# Swapping residues in a minibinder against GldH

The target was the gliding motility lipoprotein GldH from Rikenellaceae.

Target sequence: MALCCMLLSAGCSGRPESRAVAVNPCGWKSVEEREVSFVNSDTVSLRELSVFAVTGGRCSAGCDSLPLEITVHTPDSLLFIERVVLPFGTDAAEGTVRQRTFRSHGVLRREGTYRFAVSHTSGTPVRGLRAVGIEITETEHGKR

Starting minibinder: QSYSPEEVRKILSADDDDDELLKGKSFNAMYVGLGSDTRTQIFTDEDGNKYVFDAKKGASPKEIRRKLIAAIRKQQ

Structure prediction before any mutation:
Amino acid sequence: MALCCMLLSAGCSGRPESRAVAVNPCGWKSVEEREVSFVNSDTVSLRELSVFAVTGGRCSAGCDSLPLEITVHTPDSLLFIERVVLPFGTDAAEGTVRQRTFRSHGVLRREGTYRFAVSHTSGTPVRGLRAVGIEITETEHGKR
Amino acid sequence: QSYSPEEVRKILSADDDDDELLKGKSFNAMYVGLGSDTRTQIFTDEDGNKYVFDAKKGASPKEIRRKLIAAIRKQQ
């Protein structure tokens, strides 16, 4: 009994867990949601949720910022929409990661699969990105 | 798609070169590809730093390690 319970949780409290999906670097359309999912088994720790994008090639000329919409589907069928803007530099090297936290000090209160659907609201296809993803980490408690 | 913790350990221990850059480090690691032979690798350390590089499908742990070290050096 004890052995069954301990052990494949090598996914570890305190470590970032990130999942990403590819997008078309020559035109990620606003209607093209990209989804990643996480299986949650820790319903008590404070978590930080971030979105990130990976640059790819020269297609992304001139974009100053990327407005994103993240739709979160919980294991108990609740739906939350988060909006966040990723800052982009005009000269980002290929493979640069841009990342921003959209929820801090949140608790994932249910066990099960959380699905994160990511889309952009730029109004035109986004070029120069090859992946978007979500990162979940434990928030360390700071006294501030 | 994610690497398991055992796969990450195999990658980090695939060679002795530049062990100081990898010493004491652990990574959450994944890869993505859009219908190609090449997969973008994304390794995240415990501080949240992300290291991005490409590797072909079927690249050996030694090849992935070499590219990871190169990516870490670029960011230093």
């Amino acid at each position: 009994m004890a052995l069954c319970c301990m052990l494949l949780s090598a996914g570890c409290s305190g470590r970032p867990e990130s999942r990403a999906v590819a997008v078309n670097p020559c035109g990620w359309k606003s209607v093209e949601e990209r989804e990643v999912s996480f299986v949650n088994s820790d319903t008590v720790s404070l978590r930080e949720l971030s979105v990130f994008a990976v640059t790819g090639g020269r297609c992304s000329a001139g974009c100053d910022s990327l407005p994103l919409e993240i739709t979160v589907h919980t294991p108990d069928s609740l739906l939350f929409i988060e909006r966040v803007v990723l800052p982009f530099g005009t000269d980002a090297a290929e493979g640069t990661v841009r990342q921003r936290t959209f929820r801090s000090h949140g608790v994932l209160r249910r066990e099960g699969t959380y699905r994160f659907a990511v889309s952009h609201t730029s109004g035109t296809p986004v070029r120069g990105l090859r992946a978007v993803g979500i990162e979940i980490t434990e928030t360390e408690h700071g006294k501030r | 798609q994610s690497y398991s913790p055992e796969e990450v350990r195999k990658i980090l221990s695939a060679d002795d070169d530049d062990d100081e850059l990898l010493k004491g480090k652990s990574f959450n690691a994944m890869y993505v590809g859009l219908g190609s032979d090449t997969r973008t690798q994304i390794f995240t350390d415990e501080d949240g730093n992300k290291y991005v590089f490409d590797a072909k499908k079927g690249a050996s742990p030694k090849e992935i390690r070499r590219k990871l070290i190169a990516a870490i050096r670029k960011q230093q």

Every structure and every verdict on binding here came from computation, not from experiment.

## Step 1: M30A/V32N/R73A

In the binder's first strand, Met30 lay against target Ser18, Arg19 and Ala20, and Val32 against Ala20 and Val21. Binder Arg73, in the second helix, had no consistent contact. Scoring M30A/V32N/R73A suggested much poorer binding, so the starting design remained the running best. The variant could not be placed reliably on the target. Shortening one nonpolar side chain and making another polar probably weakened the packing, though no single swap could be blamed.

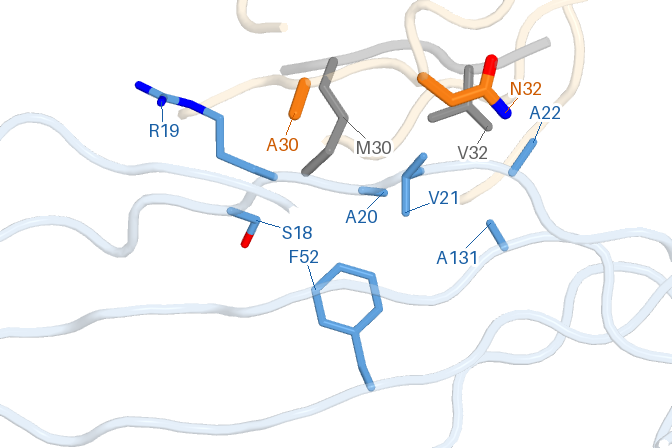
V32N and M30A beside target Ser18 to Ala22, with old side chains in gray, new ones in orange and target residues in blue. The close-ups each come from a single predicted structure, whose polar contacts are dashed; a bond that most other predictions lack is treated as absent in the text.

## Step 2: V32Q

This swap put glutamine in place of binder Val32, the partner of target Ala20 and Val21. Predicted binding was far weaker than for the running best, and the swap was dropped. No dependable complex emerged. Valine is compact and favors strands, whereas glutamine's longer, polar side chain likely suited this nonpolar patch badly.

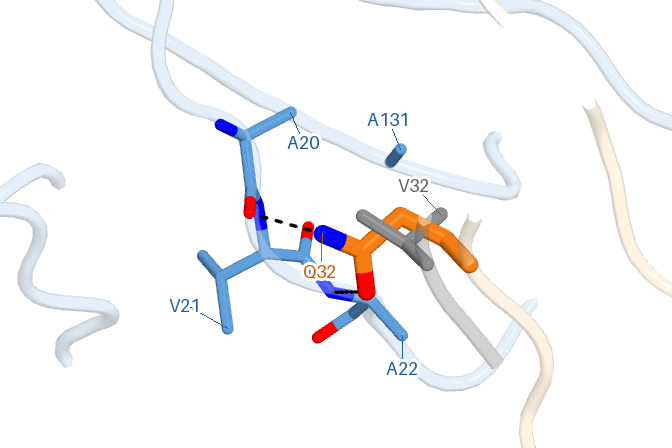
V32Q with target Ala20, Val21, Ala22 and Ala131.

## Step 3: V32F

Binder Val32, resting on target Ala20 and Val21, became an aromatic residue. The V32F variant was scored against the running best, and its predicted binding was judged worse, so valine stayed. Phe32 touched target Ala20, Ala22 and Ala131 but not Val21, and binder Glu46 lost its salt bridge to target Arg15. Nonpolar character was apparently not enough, and the bulky ring may have shifted how the binder sat.

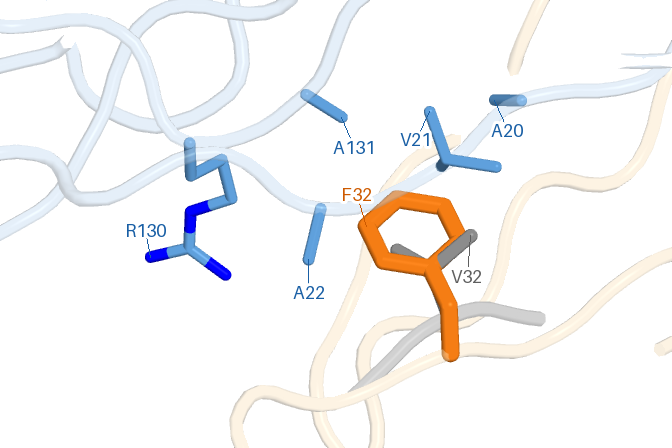
V32F with target Ala20, Val21, Ala22, Arg130 and Ala131.

## Step 4: M30S/V32F/V52S

Binder Met30 and Val32 together covered target Ser18 through Val21, while binder Val52, in the third strand, met target Val54. Scoring M30S/V32F/V52S suggested much poorer binding, and the variant was set aside. Its position on the target was uncertain. Phe32 had been unfavorable alone, and the two small, polar serines probably cost further packing.

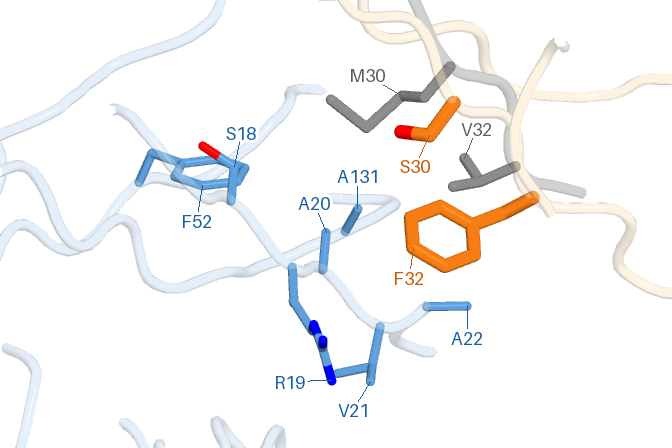
V32F and M30S with target Ser18 to Ala22, Phe52 and Ala131.

## Step 5: V32F/T40E/T44H

Besides Val32 on target Ala20 and Val21, this step changed two threonines in the binder's second strand. Thr40 leaned on and hydrogen-bonded to target Arg130, and Thr44 touched target Pro16. Modelled binding fell far below that of the running best, and nothing was kept. Glutamate might pair with arginine in principle, but there was no trustworthy complex in which to check. All three swaps replaced strand-favoring, beta-branched residues with larger ones, which may have spoiled the fit.

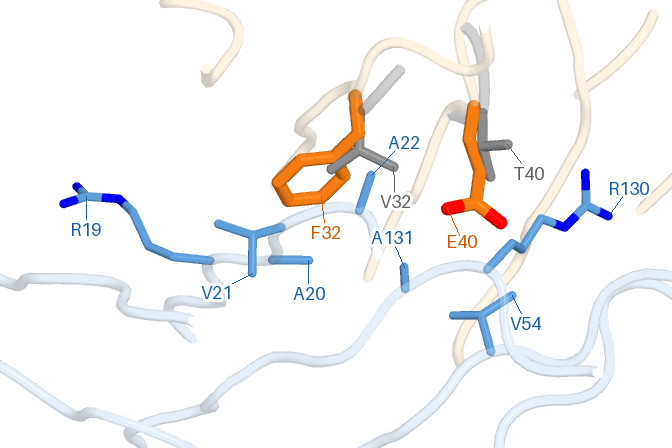
V32F and T40E, with the variant laid onto the earlier design's pose, near target Ala20, Val21, Val54 and Arg130.

## Step 6: M30F/G48K/K50P

Binder Met30 lay along target Ser18 to Ala20. In the third strand, Gly48 grazed target Pro16, while Lys50 packed against target Phe52 and Val97 and formed a salt bridge with Glu135. Against the running best, the variant's predicted binding was judged far worse, and it was discarded. No convincing binding arrangement was found. Proline removes lysine's charge and reach and tends to disrupt strands, making it a plausible cause, but the other swaps may have contributed.

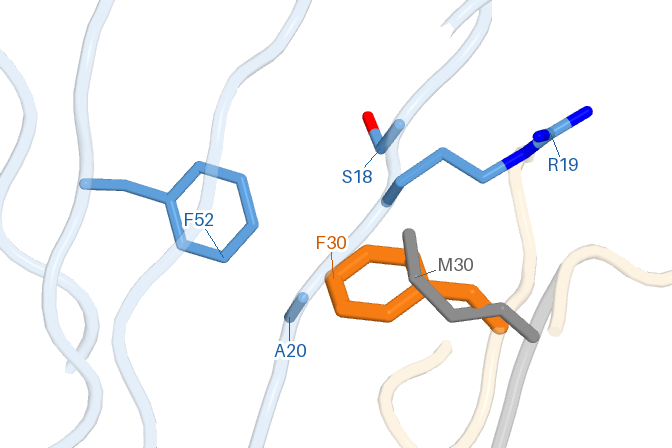
M30F with target Ser18, Arg19, Ala20 and Phe52.

## Step 7: Y31F

Binder Tyr31 sat between Met30 and Val32 and had no lasting contact with the target. Scoring Y31F suggested essentially unchanged binding, and tyrosine was retained. Phe31 made no regular contact either. Side chains alternate sides along a strand, so this one probably pointed away from the target, where its hydroxyl mattered little.

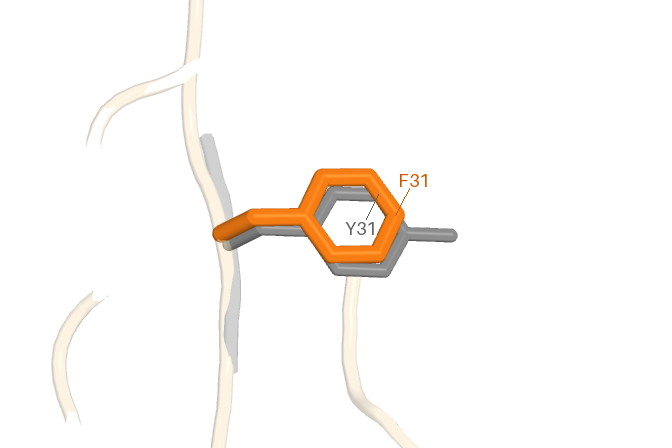
Y31F, with no target residue close enough to be drawn.

## Step 8: T44V

Binder Thr44, which touched target Pro16, had its hydroxyl exchanged for a methyl group. Predicted binding was stronger, and T44V became part of the running best. Val44 only brushed target Pro16, Ser18 and Glu135, so the contacts did not explain the gain. Valine may have helped by keeping threonine's compact, branched shape without a polar group to satisfy.

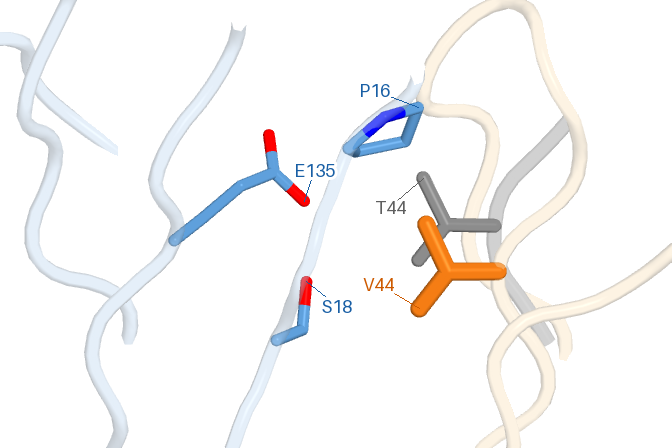
T44V with target Pro16, Ser18 and Glu135.

## Step 9: K23E/Y31F/V32Q

Neither binder Lys23, in a loop, nor Tyr31 engaged the target consistently, whereas Val32 now spanned target Ala20, Val21 and Ala22. Compared with the running best, the variant's predicted binding was judged far worse, and it was rejected. It had no reliable placement. V32Q was the likeliest cause, since it had done the same alone and Y31F had been neutral.

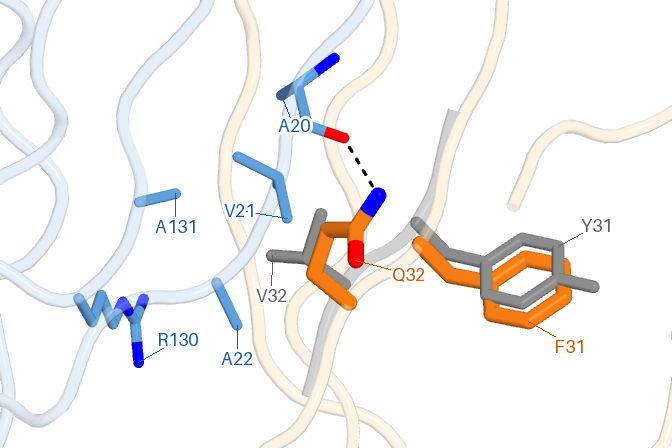
V32Q and Y31F with target Ala20, Val21, Ala22, Arg130 and Ala131.

## Step 10: L34F

Binder Leu34, in the loop after the first strand, touched target Ala22, Val23 and Asn24. Scoring L34F suggested about the same binding, so leucine stayed. Phe34 kept Val23 and Asn24 but left Ala22. This loop position seemed to have room for a ring without profiting from it.

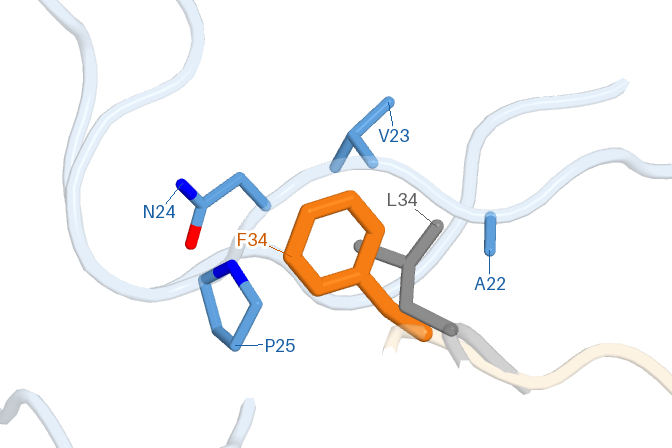
L34F with target Ala22, Val23, Asn24 and Pro25.

## Step 11: V44L

Binder Val44, in light contact with target Pro16, Ser18 and Glu135, was lengthened by one carbon. Computed binding was far weaker than for the running best, and valine was kept. Leu44 pressed against target Pro16 and Glu17, while binder Asn28 lost its hydrogen bond to the backbone of target Ser18. The larger side chain probably nudged this stretch of the target out of line, so closer packing came at a price nearby.

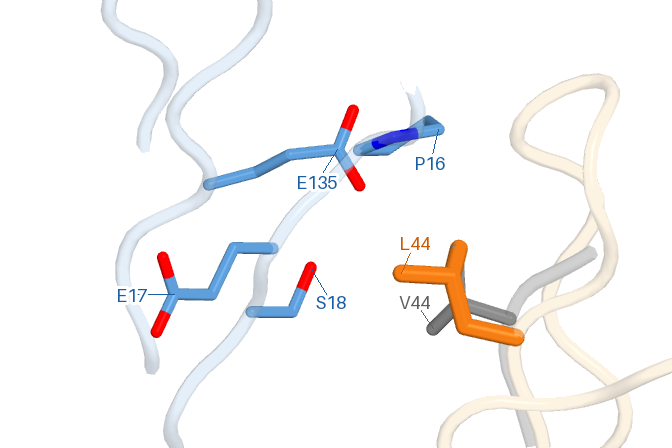
V44L with target Pro16, Glu17, Ser18 and Glu135.

## Step 12: S2N/E46D/D54S

In the running best, binder loop residues Ser2 and Glu46 made only glancing contacts, the former with target Arg19 and the latter with Arg15 and Pro16. Binder Asp54, in the third strand, formed a salt bridge with target Arg130 but also lay near the negatively charged target Glu94. The variant's predicted binding was judged better, and all three swaps joined T44V in the running best.

Asn2 hydrogen-bonded to the backbone of target Ser18, and Asp46 settled against target Arg15 with a salt bridge. Ser54 held target Arg130 through a hydrogen bond, presumably relieving repulsion from Glu94. Each was a plausible benefit, but none was tested alone.

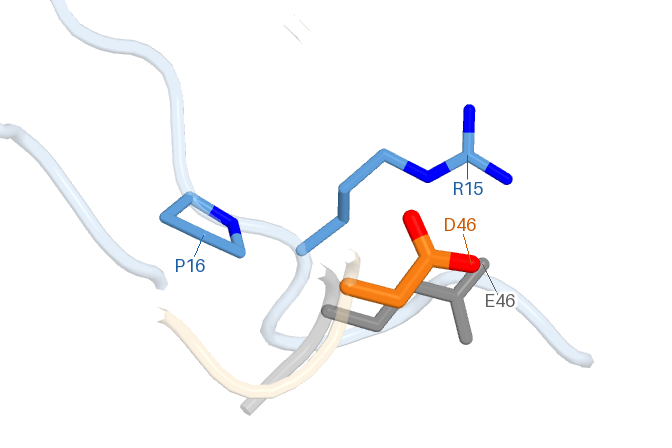
E46D with target Arg15 and Pro16.

## Step 13: N28S/M30N/T40Y

Binder Asn28, in the first strand, hydrogen-bonded to the backbone of target Ser18. Met30 covered target Ser18 to Ala20, and Thr40 both touched and hydrogen-bonded to target Arg130. Scoring N28S/M30N/T40Y suggested much poorer binding, and the running best stood.

Ser28 kept the backbone bond, Asn30 hydrogen-bonded to target Ser18 and Ala20, and Tyr40 to target Thr55, Glu94 and Gly95. However, binder Asn2 and Ser54 lost their hydrogen bonds, and position 40 no longer bonded to target Arg130. New polar contacts must repay the cost of shedding water, and these perhaps could not replace the lost bonds and methionine's packing.

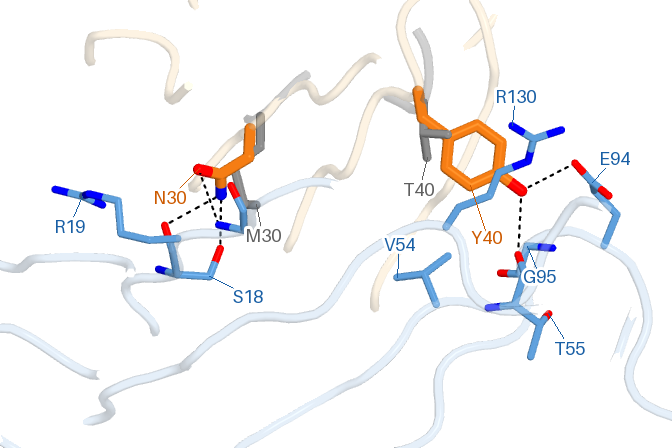
T40Y and M30N with target Ser18 to Ala20, Thr55, Glu94, Gly95 and Arg130.

## Step 14: D46N/K50E/V52R

Binder Asp46 paired with target Arg15. Lys50 lay on target Phe52 and Val97, hydrogen-bonded to Gln99 and paired with Glu135, while binder Val52 touched target Val54 and Gly95. Predicted binding was far below that of the running best, and the swaps were abandoned. The complex could not be modelled with confidence. The likely causes, which could not be separated, were the removal of both salt bridges, a negative charge near target Glu135 and a long, charged side chain against target Val54.

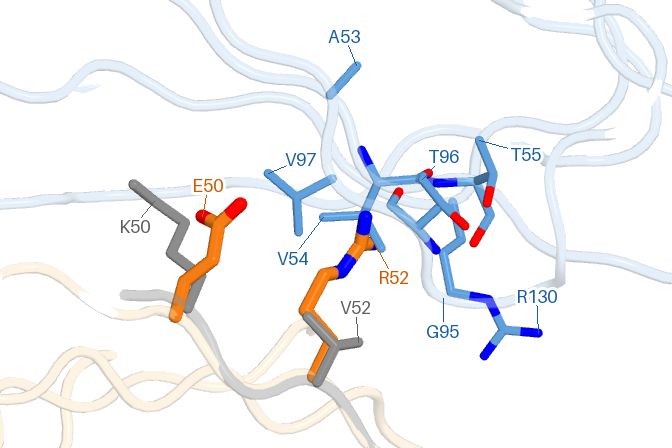
K50E and V52R, with the variant laid onto the earlier design's pose, near target Val54, Gly95, Val97 and Arg130.

## Step 15: N2H/L34A/V44L

Binder Asn2 bonded to the backbone of target Ser18, Leu34 rested on target Ala22, and Val44 skimmed target Pro16, Ser18 and Glu135. Against the running best, the variant's predicted binding was judged far worse, and it went no further. His2 kept the backbone bond and touched target Arg19, but Ala34 fell out of regular contact. Leu44 met target Pro16 to Ser18, and binder Asn28 again lost its hydrogen bond. That repeat of step 11 pointed to V44L as probably enough to explain the drop.

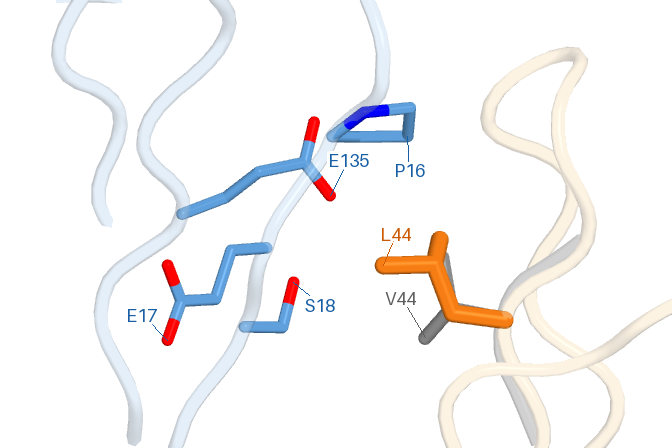
V44L with target Pro16, Glu17, Ser18 and Glu135.

## Step 16: D45N/D46E/V52T

Binder Asp45, in the second strand, grazed target Pro16, Asp46 paired with target Arg15, and Val52 touched target Val54 and Gly95. Scoring D45N/D46E/V52T suggested roughly unchanged binding, and the swaps were not adopted. Asn45 still only grazed Pro16, and Glu46 lacked the salt bridge. Thr52 kept target Val54 and hydrogen-bonded to the backbone of Gly95. Binder Ile42 also reached target Val54, while Thr40 let go of target Arg130. Gains and losses may have cancelled.

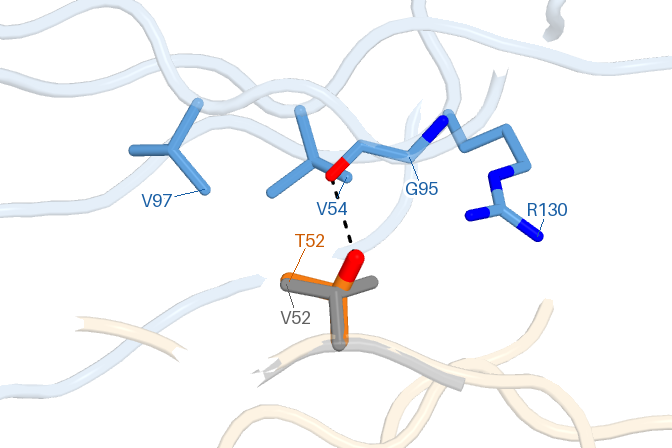
V52T with target Val54, Gly95, Val97 and Arg130.

## The final design

The best design came from step 12 and carried S2N/T44V/E46D/D54S. Its interface was modelled with confidence, and its predicted binding was far better than that of the starting design.

Final minibinder: QNYSPEEVRKILSADDDDDELLKGKSFNAMYVGLGSDTRTQIFVDDDGNKYVFSAKKGASPKEIRRKLIAAIRKQQ

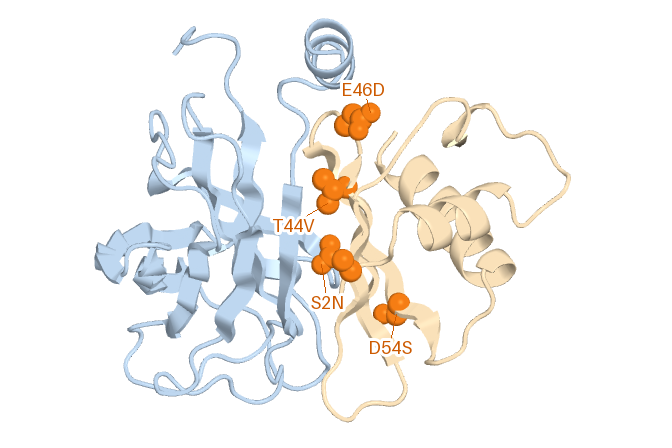
The whole final complex, with the target in pale blue, the binder in pale orange and side chains that differ from the start as orange spheres.

## What this target wants from a binder

The predictions favored nonpolar packing along target Ser18 to Ala22, supplied by binder Met30 and Val32. The clearest case was position 32, where valine outperformed both polar glutamine and bulky phenylalanine. Position 44 also called for a small, branched side chain, with valine preferred to threonine and leucine apparently too large. Loop position 34 accepted leucine or phenylalanine.

The remaining preferences were less certain because their swaps came in groups, as did those at position 30. They included valine or threonine at binder position 52 against target Val54, and Lys50 reaching across target Phe52 and Val97 to Glu135. Binder Asp46 complemented target Arg15, Asn2 and Asn28 held the backbone of target Ser18, and the neutral hydroxyls of Thr40 and Ser54 engaged target Arg130.

The predictions argued against polar residues at binder position 32 and extra bulk at 32 or 44, and more tentatively against removing Met30 or Lys50, or placing negative charge near target Glu94 or Glu135. Added contacts were no guarantee of better predicted binding when existing hydrogen bonds were lost along the way.